Interface edits in a minibinder against a bacterial nuclear transport factor 2 family protein

The starting design was a 67-residue minibinder that lay across helices and strands of its target, a bacterial nuclear transport factor 2 family protein, mainly through its own two helices.

Target sequence: MKKFAMCATLLFLVTACGGDRISEVESVRREIQAALDRSTQATFNEDIEAYMAELPPDFTIKDESGEEITREKQKENILRDWSVILRTLHLVQTVDSVRINNGVAIVETSQRWEREMLRPDKSGTDIVLTTQRHRETWKQHNGKWYGYDIVELGGEIFINGQPYKP

Starting binder sequence: MKKVIRFKNTTIEKFSDGKVIITVDGEKTELENATFNDAYDYLFDTGPDYPFHAAREASMLKEEVEE

The predicted pose of the binder on its target:
Amino acid sequence: MKKFAMCATLLFLVTACGGDRISEVESVRREIQAALDRSTQATFNEDIEAYMAELPPDFTIKDESGEEITREKQKENILRDWSVILRTLHLVQTVDSVRINNGVAIVETSQRWEREMLRPDKSGTDIVLTTQRHRETWKQHNGKWYGYDIVELGGEIFINGQPYKP
Amino acid sequence: MKKVIRFKNTTIEKFSDGKVIITVDGEKTELENATFNDAYDYLFDTGPDYPFHAAREASMLKEEVEE
Repeated sequence: MKKFAMCATLLFLVTACGGDRISEVESVRREIQAALDRSTQATFNEDIEAYMAELPPDFTIKDESGEEITREKQKENILRDWSVILRTLHLVQTVDSVRINNGVAIVETSQRWEREMLRPDKSGTDIVLTTQRHRETWKQHNGKWYGYDIVELGGEIFINGQPYKP
Repeated sequence: MKKVIRFKNTTIEKFSDGKVIITVDGEKTELENATFNDAYDYLFDTGPDYPFHAAREASMLKEEVEE
């Protein structure tokens, strides 16, 4: 919208030098989105080995409460969580933004996860929707991007279309 | 000082001495030398509401520091 676009004609040569950084960020965004998509597929199919393959192999994972857990414990937690999900109806994880500094990517993501869950009293099932935003720290290990840390930014839970309230 | 997670009718309090107190609808359970993950195991085994587990899996639970 801007007559300033005409002033940028000569700056395009300088911007061309910066284009490698923009292309790098876009390439990293695509790789991280692909990793999230693989996690999504693993969760949808309840494929624990595919799920665990996306977790970093080189250190203990921290949960959203900041406590360290082992890979074995995380695997147990995931299998336990899946045991009360009859099926995933919809799951999407989206990279909203990426910043890169010294080989570390700070990523903001959005998640929507709709699943049919068995009530504890086995009287029926409910449709549970969670929506969530995260800030995640991603690093490469042996040429593959992994999510190392997650910071909760806010979310909601709905049961059968209604906000869940205590 | 303690670390606390609150979600609906459930509270998990972790104290610096390694004690964890889980409160569900006012009823308390104490674990010694425990972690939040030990509390999650207890809650799953005792049959709490699946919304707590759904929130945990979606990374919706948030720790607060109190006192």

All structures described here, and all gains and losses, were computed rather than measured.

In the binder's first helix, Asp41 formed salt bridges with target Lys73 and Arg80, and Phe44 rested against target Arg80 and Val84. In its second, Tyr50 lay among target Met117, Pro120 and Asp126, while Met60 covered the strands around target Gln132 and Ile157. Each mutant carried binder edits made to the baseline, the best design so far, and was compared with it.

Lysine 8 to phenylalanine, phenylalanine 36 to serine, tyrosine 40 to aspartate and glycine 47 to leucine were together computed to be unfavorable. The mutant could not be placed reliably. Previously, Lys8 had touched target Tyr164 and Pro166, and Phe36 target Ser65, so lost packing may have contributed.

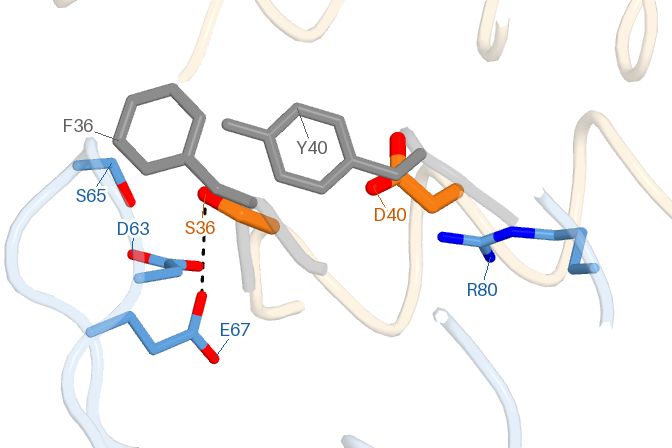
Phenylalanine 36 to serine and tyrosine 40 to aspartate (old side chains gray, new orange), near target Ser65 and Arg80 (blue). Here and below, any dashes link polar atoms that lie close in one sampled model; the text counts only contacts that most of the models share.

With lysine 14 to tyrosine, phenylalanine 44 to glycine and glutamate 63 to tyrosine, the modelled interface deteriorated sharply. No dependable arrangement emerged. The edits removed the charge paired with target Glu67 and the ring against target Arg80 and Val84; glycine also tends to destabilize helices.

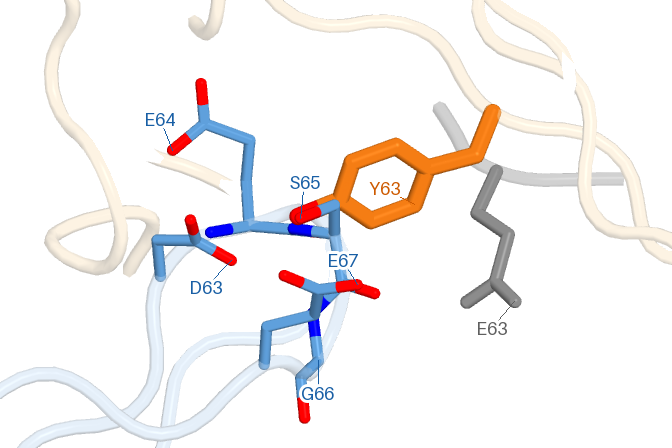
Glutamate 63 to tyrosine, overlaid on the baseline pose near target Glu64 and Ser65.

Combining lysine 8 to glutamate, phenylalanine 44 to glycine, glutamate 57 to leucine and serine 59 to glutamate was computed to be highly unfavorable. Placement was again uncertain, and the missing ring at binder position 44 was a possible shared cause.

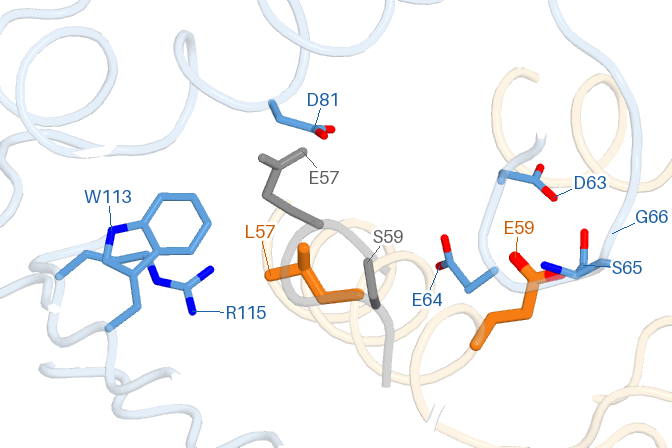
Glutamate 57 to leucine and serine 59 to glutamate, overlaid on the baseline pose near target Glu64, Asp81 and Trp113.

Asparagine 37 to glutamine, phenylalanine 44 to tryptophan and glutamate 57 to glutamine greatly improved the modelled interface, and this mutant became the baseline. Gln37 kept the hydrogen bond to target Asn77 and reached target Lys73, while Trp44 offered target Arg80 and Val84 a larger ring. Neutral Gln57 probably relieved repulsion from target Asp81, and both it and the binder's Ala54 backbone gained hydrogen bonds to target Arg115. No edit could be credited alone.

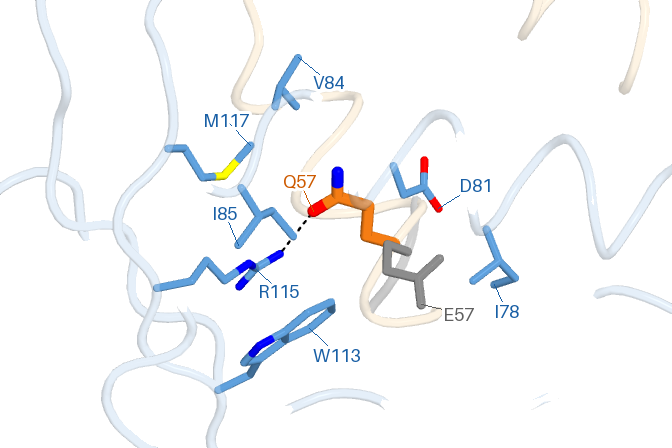
Glutamate 57 to glutamine, near target Asp81, Trp113 and Arg115.

After threonine 11 to valine, glutamine 37 to serine, tyrosine 50 to methionine and methionine 60 to tyrosine, the modelled interface deteriorated greatly. Met50 lacked tyrosine's hydrogen bond to target Asp126, and binder Asp41 lost its salt bridge to target Lys73. New hydrogen bonds from Ser37 and Tyr60 apparently did not compensate.

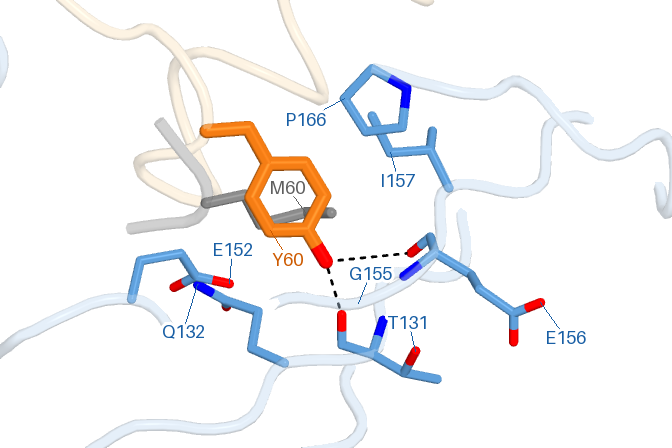
Methionine 60 to tyrosine, near target Thr131, Gln132 and Glu156.

Aspartate 49 to glutamate with alanine 54 to methionine was computed to be unfavorable. Met54 extended to target Val128, Ile157 and Ile159, but the edited positions gave up hydrogen bonds to target Tyr164 and Arg115, which may have outweighed the added hydrophobic contact.

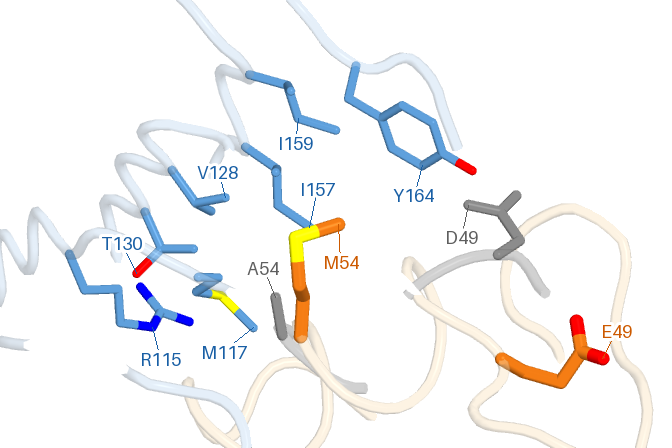
Alanine 54 to methionine and aspartate 49 to glutamate, near target Arg115, Met117 and Tyr164.

Tyrosine 50 to methionine, alanine 55 to leucine and alanine 58 to leucine made the modelled interface deteriorate severely. Met50 only grazed the target, losing the bond to its Asp126, and neither leucine found a lasting partner. Binder Ala54 also left target Arg115 and Met117, suggesting that the bulkier helix sat poorly.

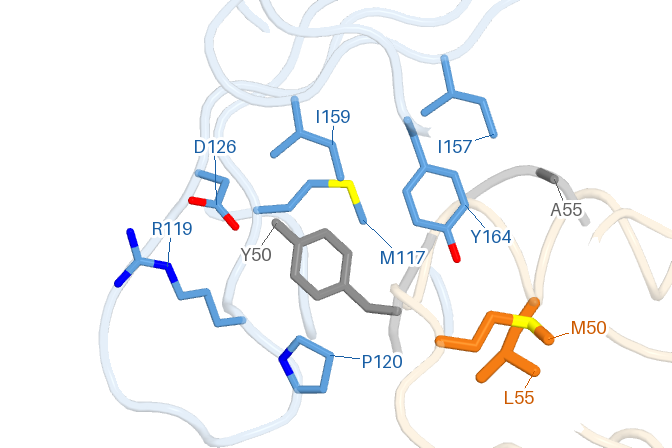
Tyrosine 50 to methionine and alanine 55 to leucine, near target Pro120, Asp126 and Ile157.

Threonine 10 to valine, glutamine 37 to asparagine and leucine 61 to phenylalanine were computed to be favorable and were carried forward. Asn37 still bonded to target Asn77, and added contact with target Ile69 and a backbone hydrogen bond to target Asp63. However, Val10 and Phe61 made little or no contact, and binder Gln57 lost its bond to target Arg115, so the gain was only partly explained.

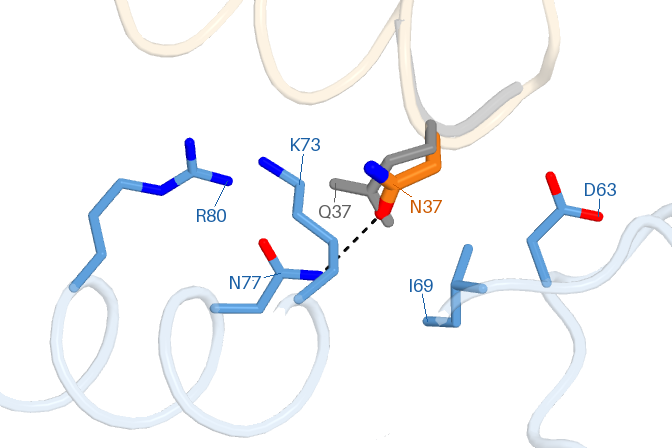
Glutamine 37 to asparagine, near target Asp63, Ile69 and Asn77.

With asparagine 37 to glutamine, aspartate 49 to glutamate and lysine 62 to isoleucine, the modelled interface deteriorated. Gln37 exchanged target Ile69 for Lys73, and Glu49 had no consistent partner. Ile62 touched target Glu64, whereas lysine had lain against target Glu152, where its positive charge may have helped in this pose.

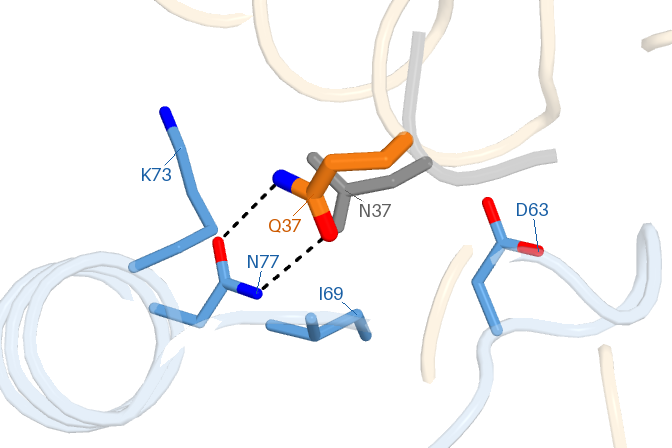
Asparagine 37 to glutamine, near target Ile69, Lys73 and Asn77.

The mutant bearing lysine 8 to glutamate, asparagine 37 to glutamine and alanine 54 to methionine was computed to be strongly unfavorable. Met54 added hydrophobic contact, but hydrogen bonds to target Tyr164 and Arg115 disappeared, as did the salt bridge from binder Arg56 to target Asp81. These polar losses plausibly dominated.

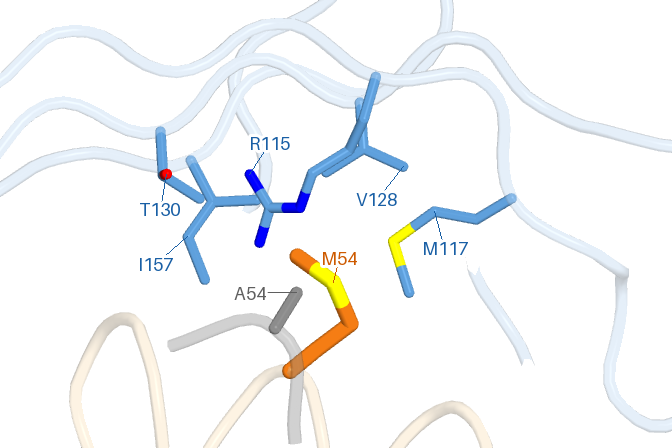
Alanine 54 to methionine, near target Arg115, Met117 and Val128.

Following threonine 35 to asparagine, asparagine 37 to tyrosine, serine 59 to leucine and phenylalanine 61 to arginine, the modelled interface deteriorated steeply. The mutant's position was too uncertain to show why, although bulky Tyr37 may have fitted poorly where an amide had bonded to target Asn77.

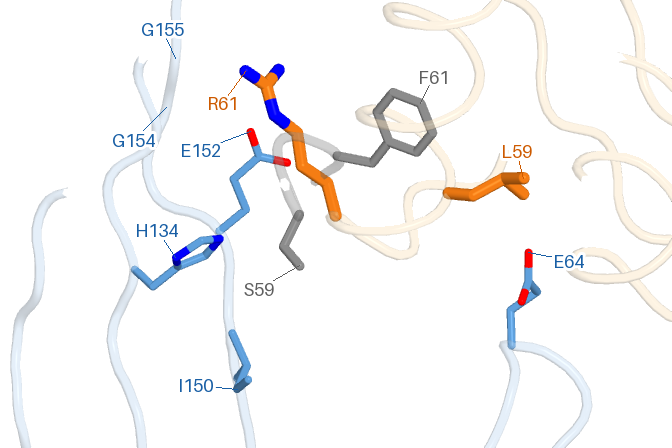
Phenylalanine 61 to arginine and serine 59 to leucine, near target Glu64, His134 and Glu152.

Lysine 8 to glutamate, asparagine 37 to glutamine, alanine 54 to methionine and lysine 62 to isoleucine improved the modelled interface, giving a new baseline. The binder shifted: its Phe7 moved from target Ile157 to Ile159, the Glu8 backbone bonded to target Tyr164, and Met54 rested on target Met117 and Val128. Only Ile62 distinguished this mutant from the strongly unfavorable one sharing its other edits, yet it made no stable target contact. Its effect was presumably indirect and dependent on context, since it had also appeared in an unfavorable mutant.

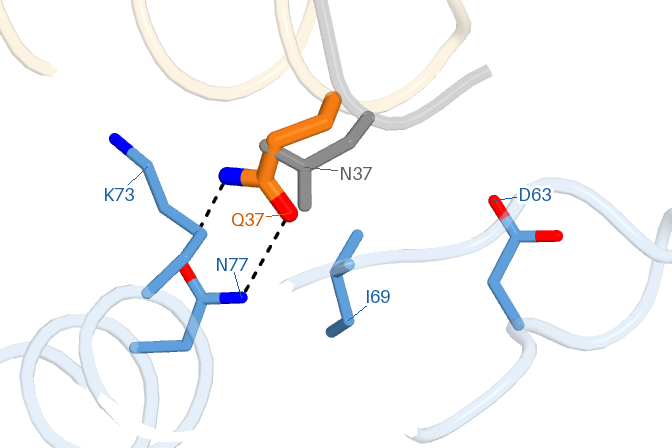
Asparagine 37 to glutamine, near target Asp63, Ile69, Lys73 and Asn77.

Alanine 58 to tyrosine, serine 59 to histidine and methionine 60 to histidine were computed to be very unfavorable. Although Tyr58 and His59 gained contacts, His60 lost those with target Gln132, Glu156 and Ile157. Flexible methionine may follow this strand surface better than a polar ring.

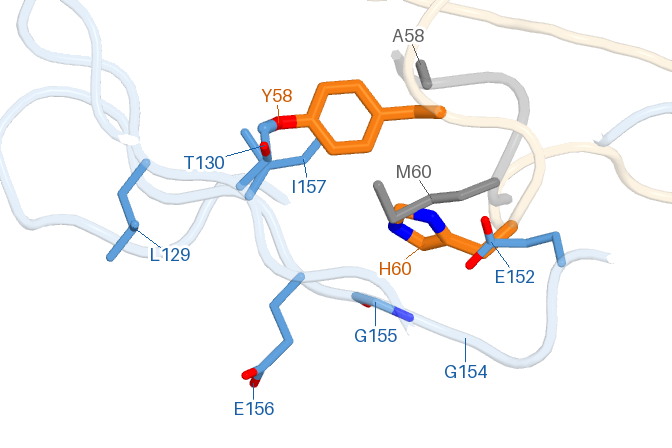
Methionine 60 to histidine and alanine 58 to tyrosine, near target Thr130, Glu152 and Ile157.

With phenylalanine 7 to glutamate, aspartate 49 to tyrosine, phenylalanine 52 to leucine and phenylalanine 61 to proline, the modelled interface deteriorated drastically. The pose changed, and the phenylalanines' contacts with target Ile159 (from position 7), Asn77 and Arg80 (from 52), and Ile157 and Pro166 (from 61) vanished. Lost aromatic packing was a likely cause, and proline may also have distorted the helix.

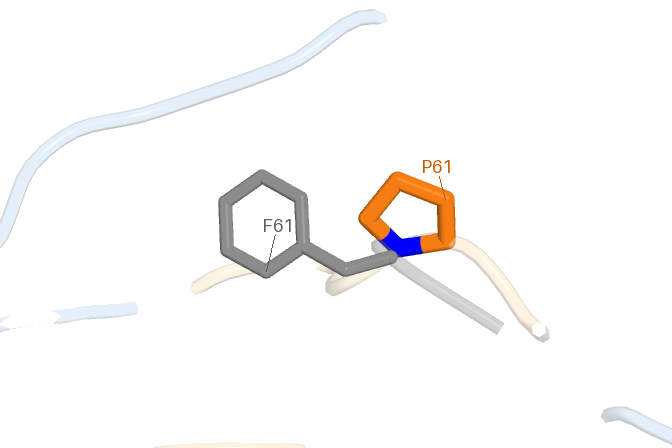
Phenylalanine 61 to proline, with the baseline binder overlaid on the new pose and no target residue near enough to draw.

Tyrosine 50 to alanine, arginine 56 to lysine and serine 59 to lysine were computed to be highly unfavorable. Lys56 preserved the salt bridge to target Asp81, and Lys59 paired with target Asp63 and Glu64. Ala50, however, no longer reached target Met117 or Asp126, again suggesting that the tyrosine mattered.

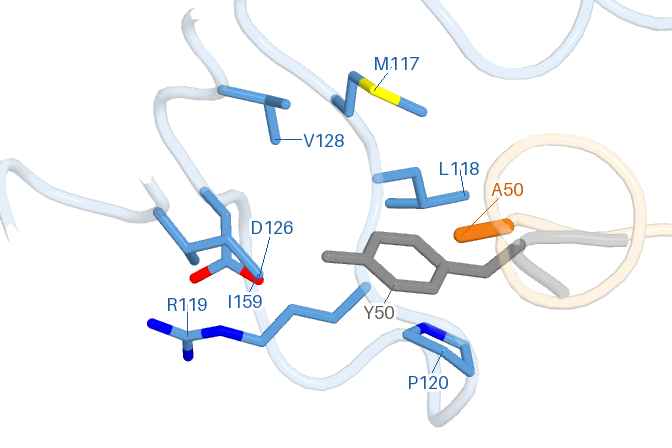
Tyrosine 50 to alanine, near target Met117, Pro120 and Asp126.

After phenylalanine 7 to leucine, glutamine 37 to isoleucine and arginine 56 to lysine, the modelled interface deteriorated sharply. Leu7 fell short of target Ile159, Ile37 could not supply the amide's hydrogen bond to target Asn77, and Lys56 also lost touch with that residue. Preserving hydrophobicity or charge was apparently insufficient here.

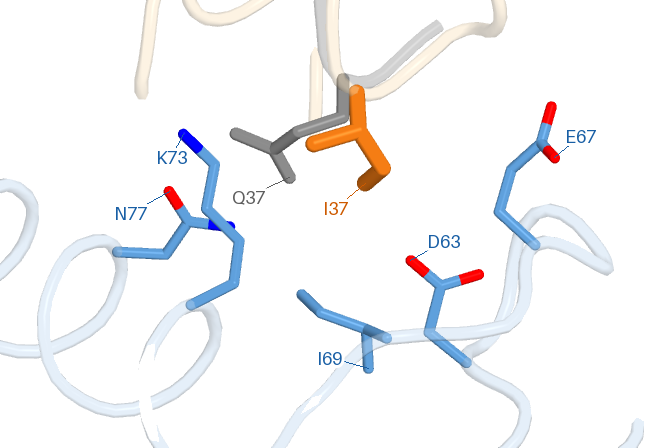
Glutamine 37 to isoleucine, near target Ile69, Lys73 and Asn77.

Proline 48 to asparagine with aspartate 49 to glutamate was computed to be favorable, and both edits were kept. Asn48 gave up proline's contact with target Pro120, while Glu49 stayed against target Val84. The contacts did not explain the gain, and Glu49 had earlier appeared in unfavorable mutants.

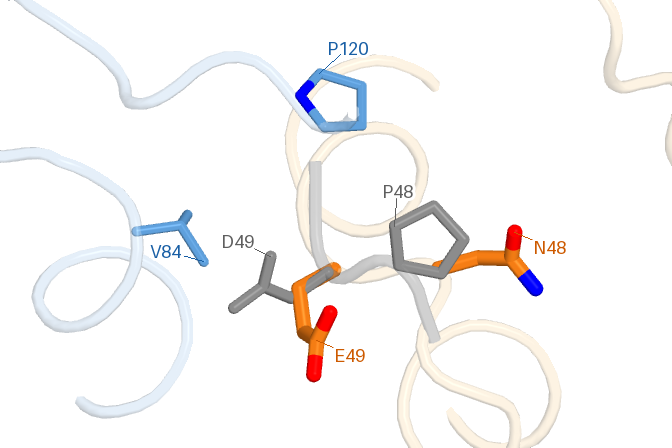
Aspartate 49 to glutamate and proline 48 to asparagine, near target Val84 and Pro120.

This mutant was the best design overall, with a confidently modelled interface greatly improved over the start. It carried Glu8, Val10, Gln37, Trp44, Asn48, Glu49, Met54, Gln57, Phe61 and Ile62.

Final binder sequence: MKKVIRFENVTIEKFSDGKVIITVDGEKTELENATFQDAYDYLWDTGNEYPFHMARQASMFIEEVEE

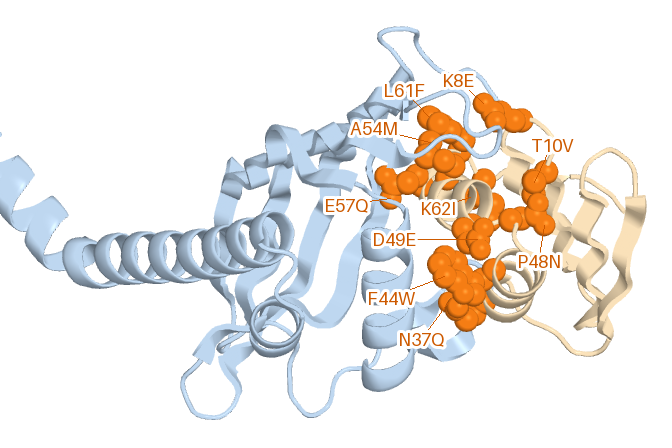
The final complex, with the target pale blue, the binder pale orange and side chains differing from the start as orange spheres.

Against the target's helical face, the predictions favored a binder with an amide at 37 for target Asn77, an acid at 41 for target Lys73 and Arg80, and aromatic rings at 44 and 52 around target Arg80. Near target Asp81 and Arg115, they favored a design with histidine at 53, arginine at 56 and neutral glutamine at 57. Across the target's strands and loops, they favored tyrosine at 50 for target Met117, Pro120 and Asp126, methionine at 60 for target Gln132 and Ile157, and phenylalanines at 7 and 61 for target Ile159 and Ile157, respectively. Binder Met54 was favored only alongside Glu8, Gln37 and Ile62.

The predictions disfavored mutants that placed glycine at 44, replaced binder Phe7, Tyr50 or Met60, removed the amide at 37, or enlarged binder Ala58. Because the edits came in groups, these preferences remained inferences about combinations of side chains.